Substitutions in a minibinder against a nuclear transport factor 2 family protein

The starting design was an 85-residue helical minibinder that sat against a nuclear transport factor 2 family protein from Actinomycetota, meeting it through three helices and two loops. All structures and binding outcomes described here came from computational prediction, not from measurement.

Target sequence: MTEEHPNAALVRRLFAAFGRDPKVIAAALSRDVVWRVPGNTAMSGEYRGPLDVVAFLRRTGTETEGTYRSSLHTVLADDDWAVAIYRAMGTRNGIDLDVDQALVMRISDGRITEVTAVPLDSSFDAFWA

Starting design: MNNEKNDFTKEELKLIAKLLRLAVRGSPPMLEVLEQYENGEGSYEGVKMLIEVFEVAIPQEERTEEDKKDYKEIKKILEKKKKLQ

This is the structural model for those sequences.
Amino acid sequence: MTEEHPNAALVRRLFAAFGRDPKVIAAALSRDVVWRVPGNTAMSGEYRGPLDVVAFLRRTGTETEGTYRSSLHTVLADDDWAVAIYRAMGTRNGIDLDVDQALVMRISDGRITEVTAVPLDSSFDAFWA
Amino acid sequence: MNNEKNDFTKEELKLIAKLLRLAVRGSPPMLEVLEQYENGEGSYEGVKMLIEVFEVAIPQEERTEEDKKDYKEIKKILEKKKKLQ
């Protein structure tokens, strides 16, 4: 049986919990986590701590009237880092999103300490304006 | 402006907001939620979600005696409201 890196398994659990299980999301995050969304959109900013991150993630759902979905494609991880590549879909203010995005994560002691959202397509900004 | 009362009294939501402030780090989405609670607007599902995250974020051994008292009262409030859902 082939064993996946524990940090990749952690990230898969995180993605499975989006929109479903806030306790699992919070347990995957360090207490001092920083989640960064670069740029100058309505969702851009820095979200610190599990409570603030979960509130931000809930806002992505309410801003898209429940249509936002993320479909995980690839997780790459080592002892200190993980990268998740996923497809993001949703509808907001009559605009459709269907693009690839990435999360770049730092991990320490089995918990995610930093997340940077990395749009892989320029339509991200128009959708989240 | 009319109050939109969801599932809690304003006094209950103020107590909930007080507890949640221990874990809040000041991001706009969370500050907006706290303001809604101060104004008497909060749903059972929203409050339940945030208290569940608080339980993970602030372990019991890090809570003051006042925090433990507030948490106990909030759990009683949530149990009562659960039965009305």

Binder L20, A23, M30, L50 and V53 gathered around target L51. The binder loop from R25 to S27 made backbone hydrogen bonds to target D52, and binder P29 lay against target Y47, A55, F56 and R59. The binder's third helix ran across target P22, K23, A26, A27, P50, V54 and R58, and the loop after it reached target R31. Each round was built on the best design so far, called the current lead, and compared with it.

Round 1 tried E62->W in the loop after the third helix, where the glutamate formed a salt bridge with target R31. Predicted binding was reduced, and the starting design remained the lead. The tryptophan lay against R31 but could not pair with its charge, and in this setting the ring was apparently a poor exchange for the acid.

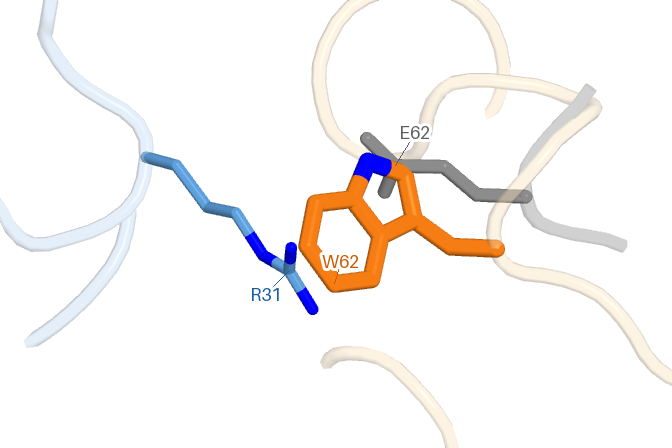
E62->W beside target R31, with the old side chain in gray, the new one in orange and the target's residues in blue. Dashes in these pictures mark polar contacts in a single prediction; some don't hold up in repeat predictions, and the text doesn't count them.

Round 2 combined R25->V + V53->I. Binder R25 rested on target R48 and hydrogen-bonded through its backbone to D52, while binder V53, in the third helix, touched target P22, A26, P50, L51 and V54. The pair scored far below the current lead and was dropped. No reliable pose emerged. Isoleucine may have overfilled a snug site, or the β-branched valine may have strained the loop, but the two effects could not be separated.

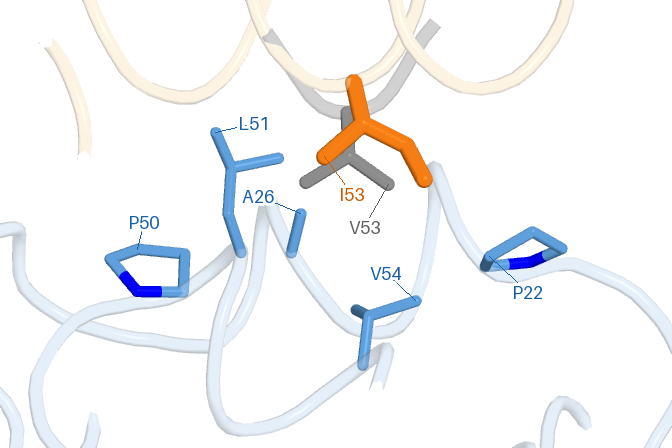
V53->I among target P22, A26, P50, L51 and V54.

Round 3 made A57->S + I58->F at the end of the third helix. Binder A57 touched target P50, and I58 had no consistent contact with the target. The result was a large predicted gain, and this design became the lead. S57 kept the P50 contact and added a backbone hydrogen bond to target R31, while F58 only grazed R31. The pair may have settled the end of the helix against that arginine, though neither substitution could be credited alone.

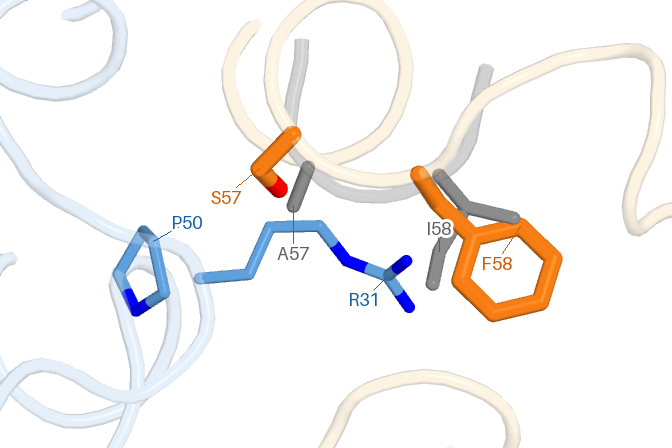
A57->S + I58->F with target R31 and P50.

Round 4 introduced A23->E in the first helix, where the alanine sat against target L51. It was computed to be strongly unfavorable and was not kept. The glutamate found no stable partner, and the backbone hydrogen bonds from binder R25, G26 and S27 to target D52 all disappeared. In this background the longer, charged side chain seems to have displaced the neighboring loop.

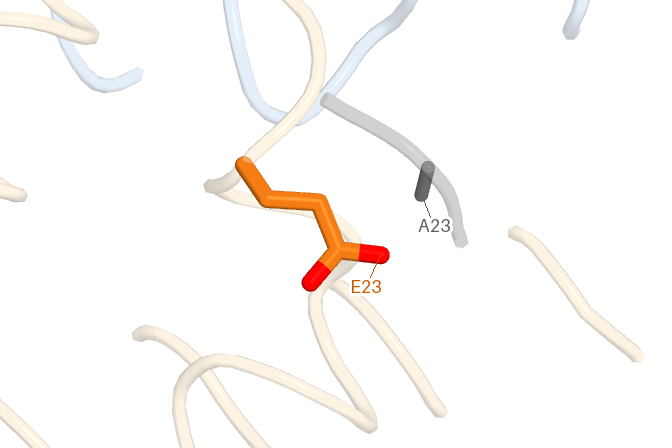
A23->E, with the old binder laid onto the new pose and no target residue near enough to be drawn.

Round 5 tested S27->F. This loop serine touched target Y47 and D52 and hydrogen-bonded to D52 through both backbone and side chain. Predicted binding was sharply reduced, so the lead stood. The variant could not be placed on the target with confidence. Phenylalanine has no hydroxyl to offer the aspartate and was probably too bulky for so close an approach.

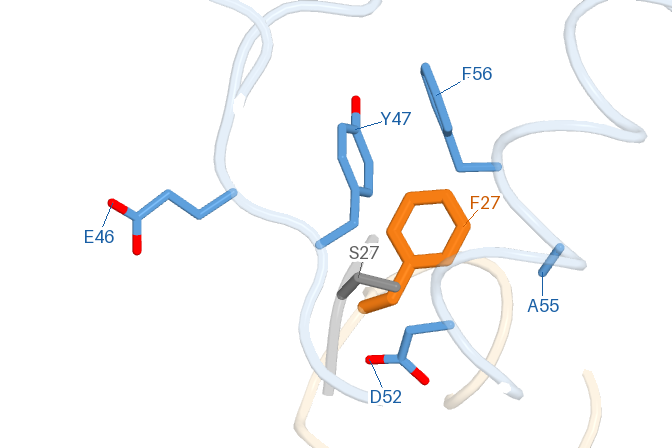
S27->F with target E46, Y47, D52, A55 and F56.

Round 6 brought P59->Y to the loop after the third helix, where the proline leaned on target R31. The variant scored well below the current lead and was set aside. The tyrosine made no lasting contact, binder S57 left target P50, and binder E62 lost its salt bridge. Binder E61 paired with R31 instead, and binder F54 reached target L51. This reshuffling suggested that the rigid proline had been holding the loop in register.

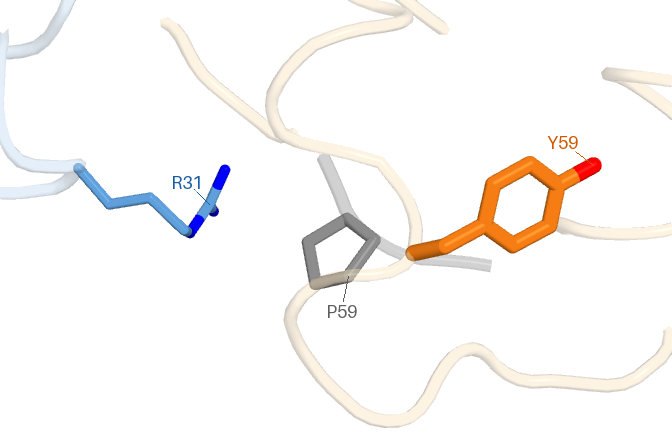
P59->Y near target R31.

Round 7 paired V56->A + F58->S. Binder V56, in the third helix, covered target K23, A26 and A27, and F58 lightly touched R31. Together they gave a predicted loss and were discarded. A56 only brushed K23 and A26, S58 had no regular contact, and binder A23 came away from target L51. Removing nonpolar bulk at two places probably loosened the fit, with the share of each unknown.

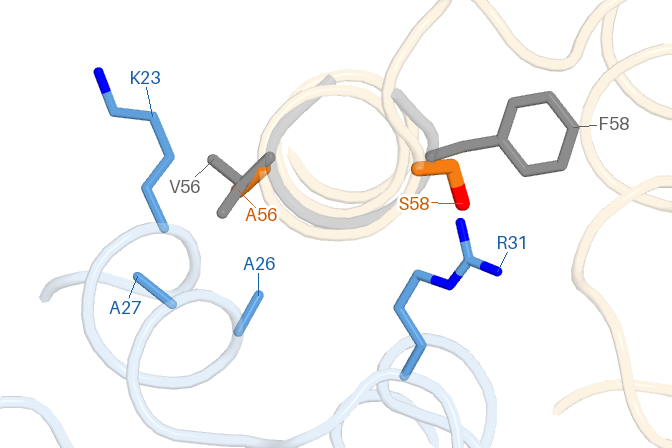
V56->A + F58->S with target K23, A26, A27 and R31.

Round 8 made E52->Y in the third helix, where the glutamate lay against target K23. The substitution was computed to be highly unfavorable, and the lead did not change. Tyrosine still touched K23, but three other contacts went: binder A23 with target L51, V53 with P22, and V56 with K23. The ring may have nudged the helix out of place, and it also removed a negative charge from beside a lysine.

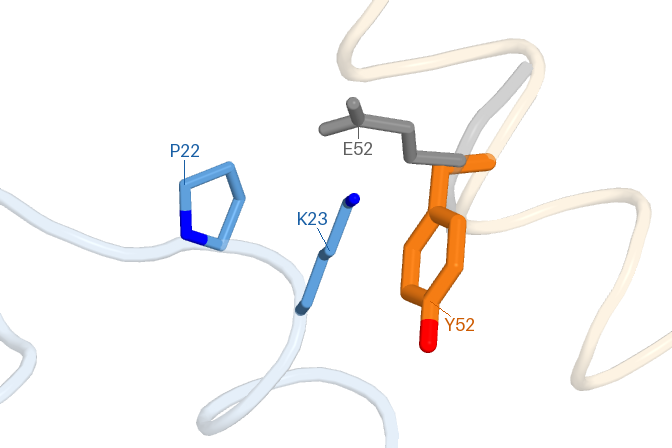
E52->Y with target P22 and K23.

Round 9 tried G46->E earlier in the same helix, where the glycine hardly reached target R58. Predicted binding was improved, and the substitution was carried forward. E46 lay along R58 and formed a salt bridge with it. That added charge pair was the likely reason, perhaps helped by glutamate suiting a helix better than glycine does.

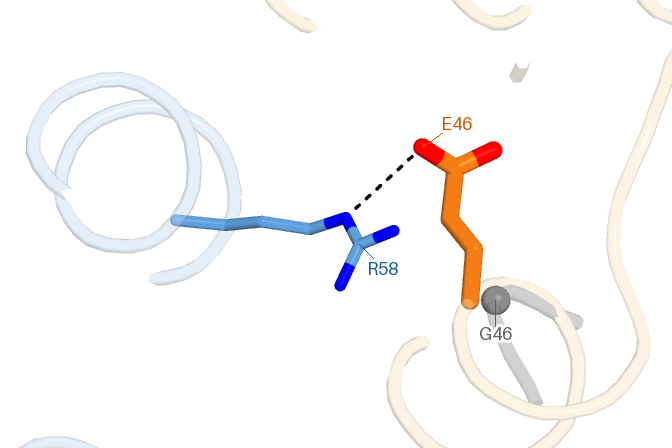
G46->E beside target R58.

Round 10 returned to A23->E, now in a lead carrying E46, where the alanine made only glancing contact with target L51 and D52. The variant scored above the current lead and replaced it. E23 packed against target L51 and R31 and formed a salt bridge with R31, and the loop kept its hold on D52. The only sequence difference from round 4 was E46, which may have steadied a pose in which the glutamate could reach the arginine. The value of a substitution can depend on the rest of the design.

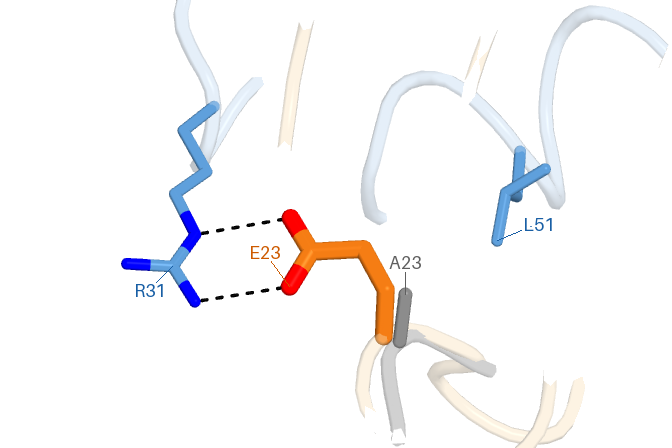
A23->E with target R31 and L51.

Round 11 tested S27->K, replacing the loop serine that touched target Y47 and hydrogen-bonded to D52. A large predicted loss followed, and the serine stayed. The lysine ended up near the like charge of target R48 and made none of the serine's contacts. Binder R25 gained a salt bridge to D52, but binder E23 lost both R31 and L51. Taken with round 5, this suggested that the site needed a small hydrogen-bonding side chain, which even a charge opposite to that of D52 could not replace.

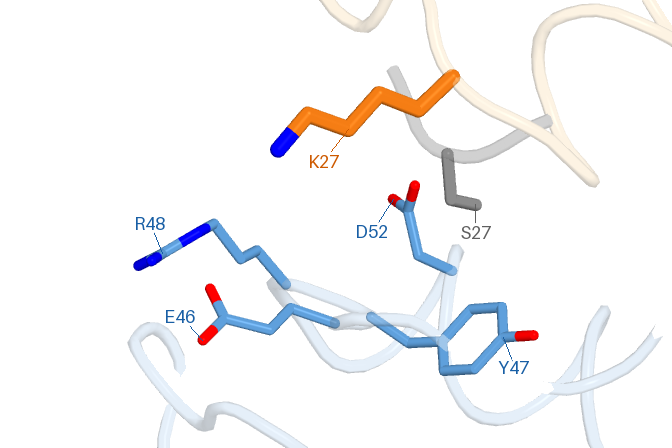
S27->K with target E46, Y47, R48 and D52.

Round 12 combined V56->A + E62->R. The binder's valine covered target K23, A26 and A27, and its glutamate was paired with R31. Predicted binding was essentially unchanged, so the current lead was retained. A56 just grazed K23 and A26, R62 had no steady partner, and binder E23 lost R31 and L51. Meanwhile binder F54 settled on target L51, and F58 on R31 and P50. These aromatic contacts may have offset the losses, so neither V56 nor the salt bridges to R31 appeared indispensable.

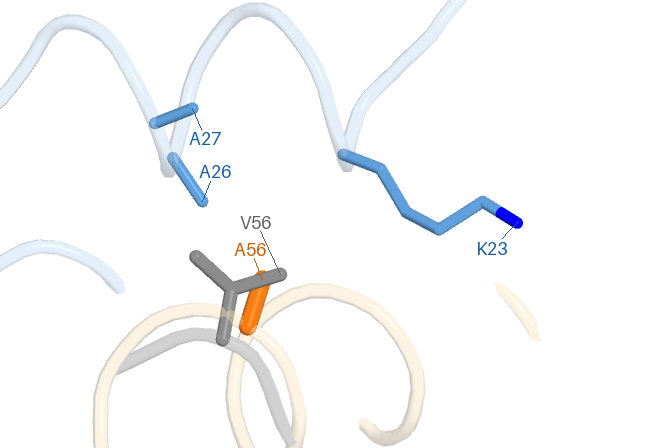
V56->A with target K23, A26 and A27.

Round 13 made E23->S in the first helix, where the glutamate touched target L51 and was salt-bridged to R31. The variant scored below the current lead and was not adopted. Serine kept the L51 contact but, being short and neutral, did not engage R31, which plausibly accounted for the difference.

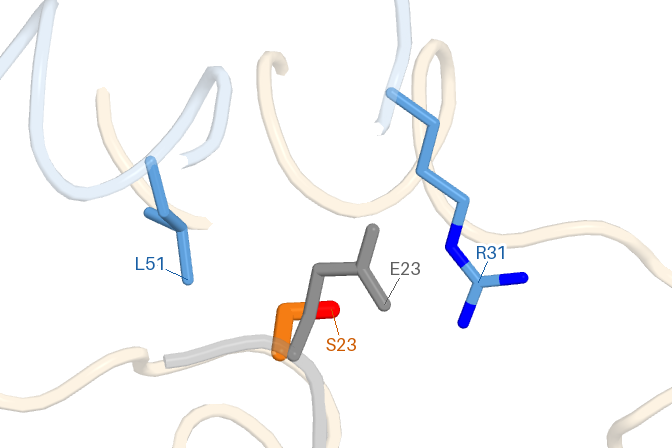
E23->S with target R31 and L51.

Round 14 tried E23->I, again replacing the glutamate that spanned target L51 and R31. Predicted binding was greatly reduced, and E23 was kept. Isoleucine also touched only L51, so a more hydrophobic side chain evidently did not make up for the charge pair. The contacts did not explain why it fared worse than serine.

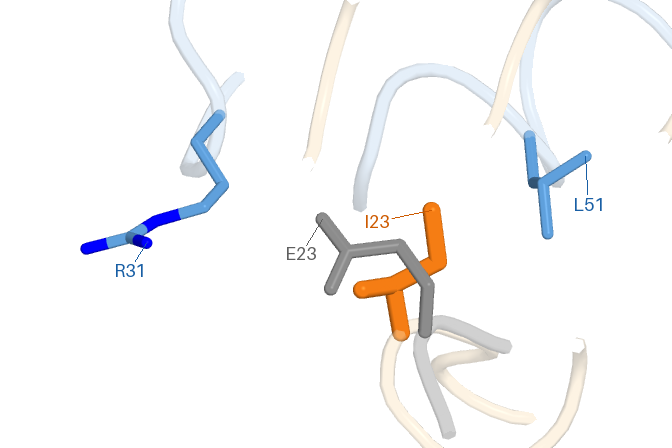
E23->I with target R31 and L51.

Round 15 paired E46->T + F58->L. Binder E46 was salt-bridged to target R58, and binder F58 skimmed target R31. The combination was computed to be very unfavorable and was rejected. T46 made a hydrogen bond to R58 in place of the salt bridge, and L58 held no contact. Binder E23 lost R31 and L51, while binder R25 shifted onto L51 and paired with D52. This fitted the idea that E46 supported the placement of E23, although the leucine could also have been responsible.

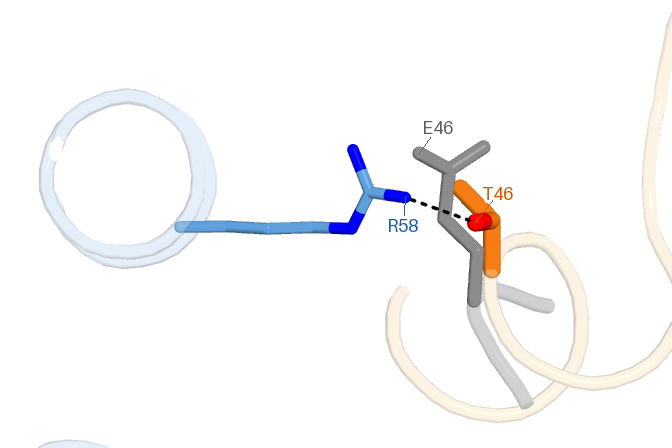
E46->T beside target R58.

Round 16 tested R25->K. This loop arginine rested on target R48, made a backbone hydrogen bond to D52 and a salt bridge with D32, and sat close to the like charge of R31. The variant scored about level with the current lead, which stayed in place. Lysine preserved the R48 and D52 contacts but had neither the D32 pairing nor the close approach to R31, and binder M30 lost touch with target L51. Giving up one attraction and one repulsion may have roughly balanced out.

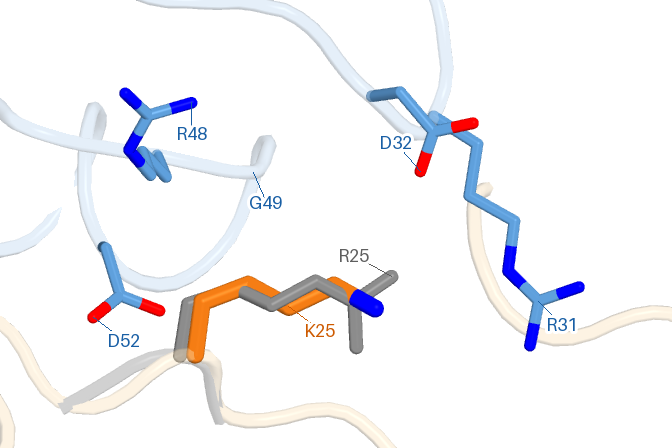
R25->K with target R31, D32, R48, G49 and D52.

The best design overall was the one from round 10, carrying A23->E + G46->E + A57->S + I58->F. It scored far above the starting design, and its interface was predicted with confidence. The S57 hydrogen bond seen in round 3 was no longer among its contacts.

Final design: MNNEKNDFTKEELKLIAKLLRLEVRGSPPMLEVLEQYENGEGSYEEVKMLIEVFEVSFPQEERTEEDKKDYKEIKKILEKKKKLQ

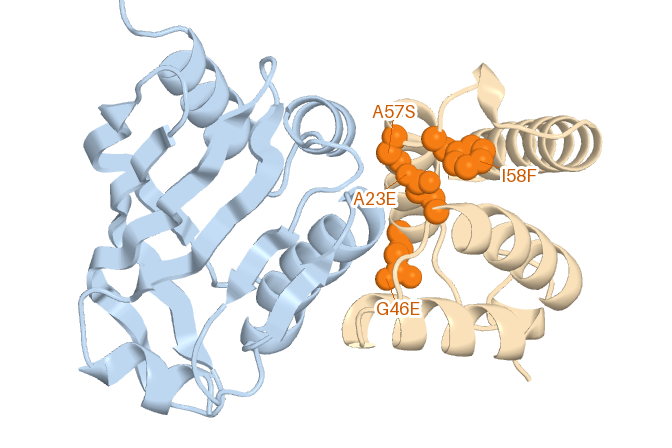
The whole final complex, with the target in pale blue, the binder in pale orange and the side chains that differ from the start as orange spheres.

Against this target, the predictions favored a nonpolar core around target L51, supplied by binder L20, M30, L50 and V53, with P29, M49 and V56 covering the neighboring surface. Most of these positions were never varied, so their role was inferred from contacts. The binder loop at 25 to 27 held target D52 through its backbone, with a small serine preferred at 27 and either arginine or lysine accepted at 25. Around the edge, the predictions favored acids facing the target's basic residues: binder E46 at R58, E52 at K23, and E23 at R31, the last only once E46 was present. Binder E62 also paired with R31 but was dispensable in one combination. At the end of the third helix, serine and phenylalanine were favored as a pair at 57 and 58, followed by proline at 59.

The changes to avoid, by the same predictions, were aromatic rings at binder 27, 52, 59 or 62, lysine at 27, and neutral replacements for E23 once it had paired with R31. Valine at 25 with isoleucine at 53 was also disfavored, as were both combinations that removed F58.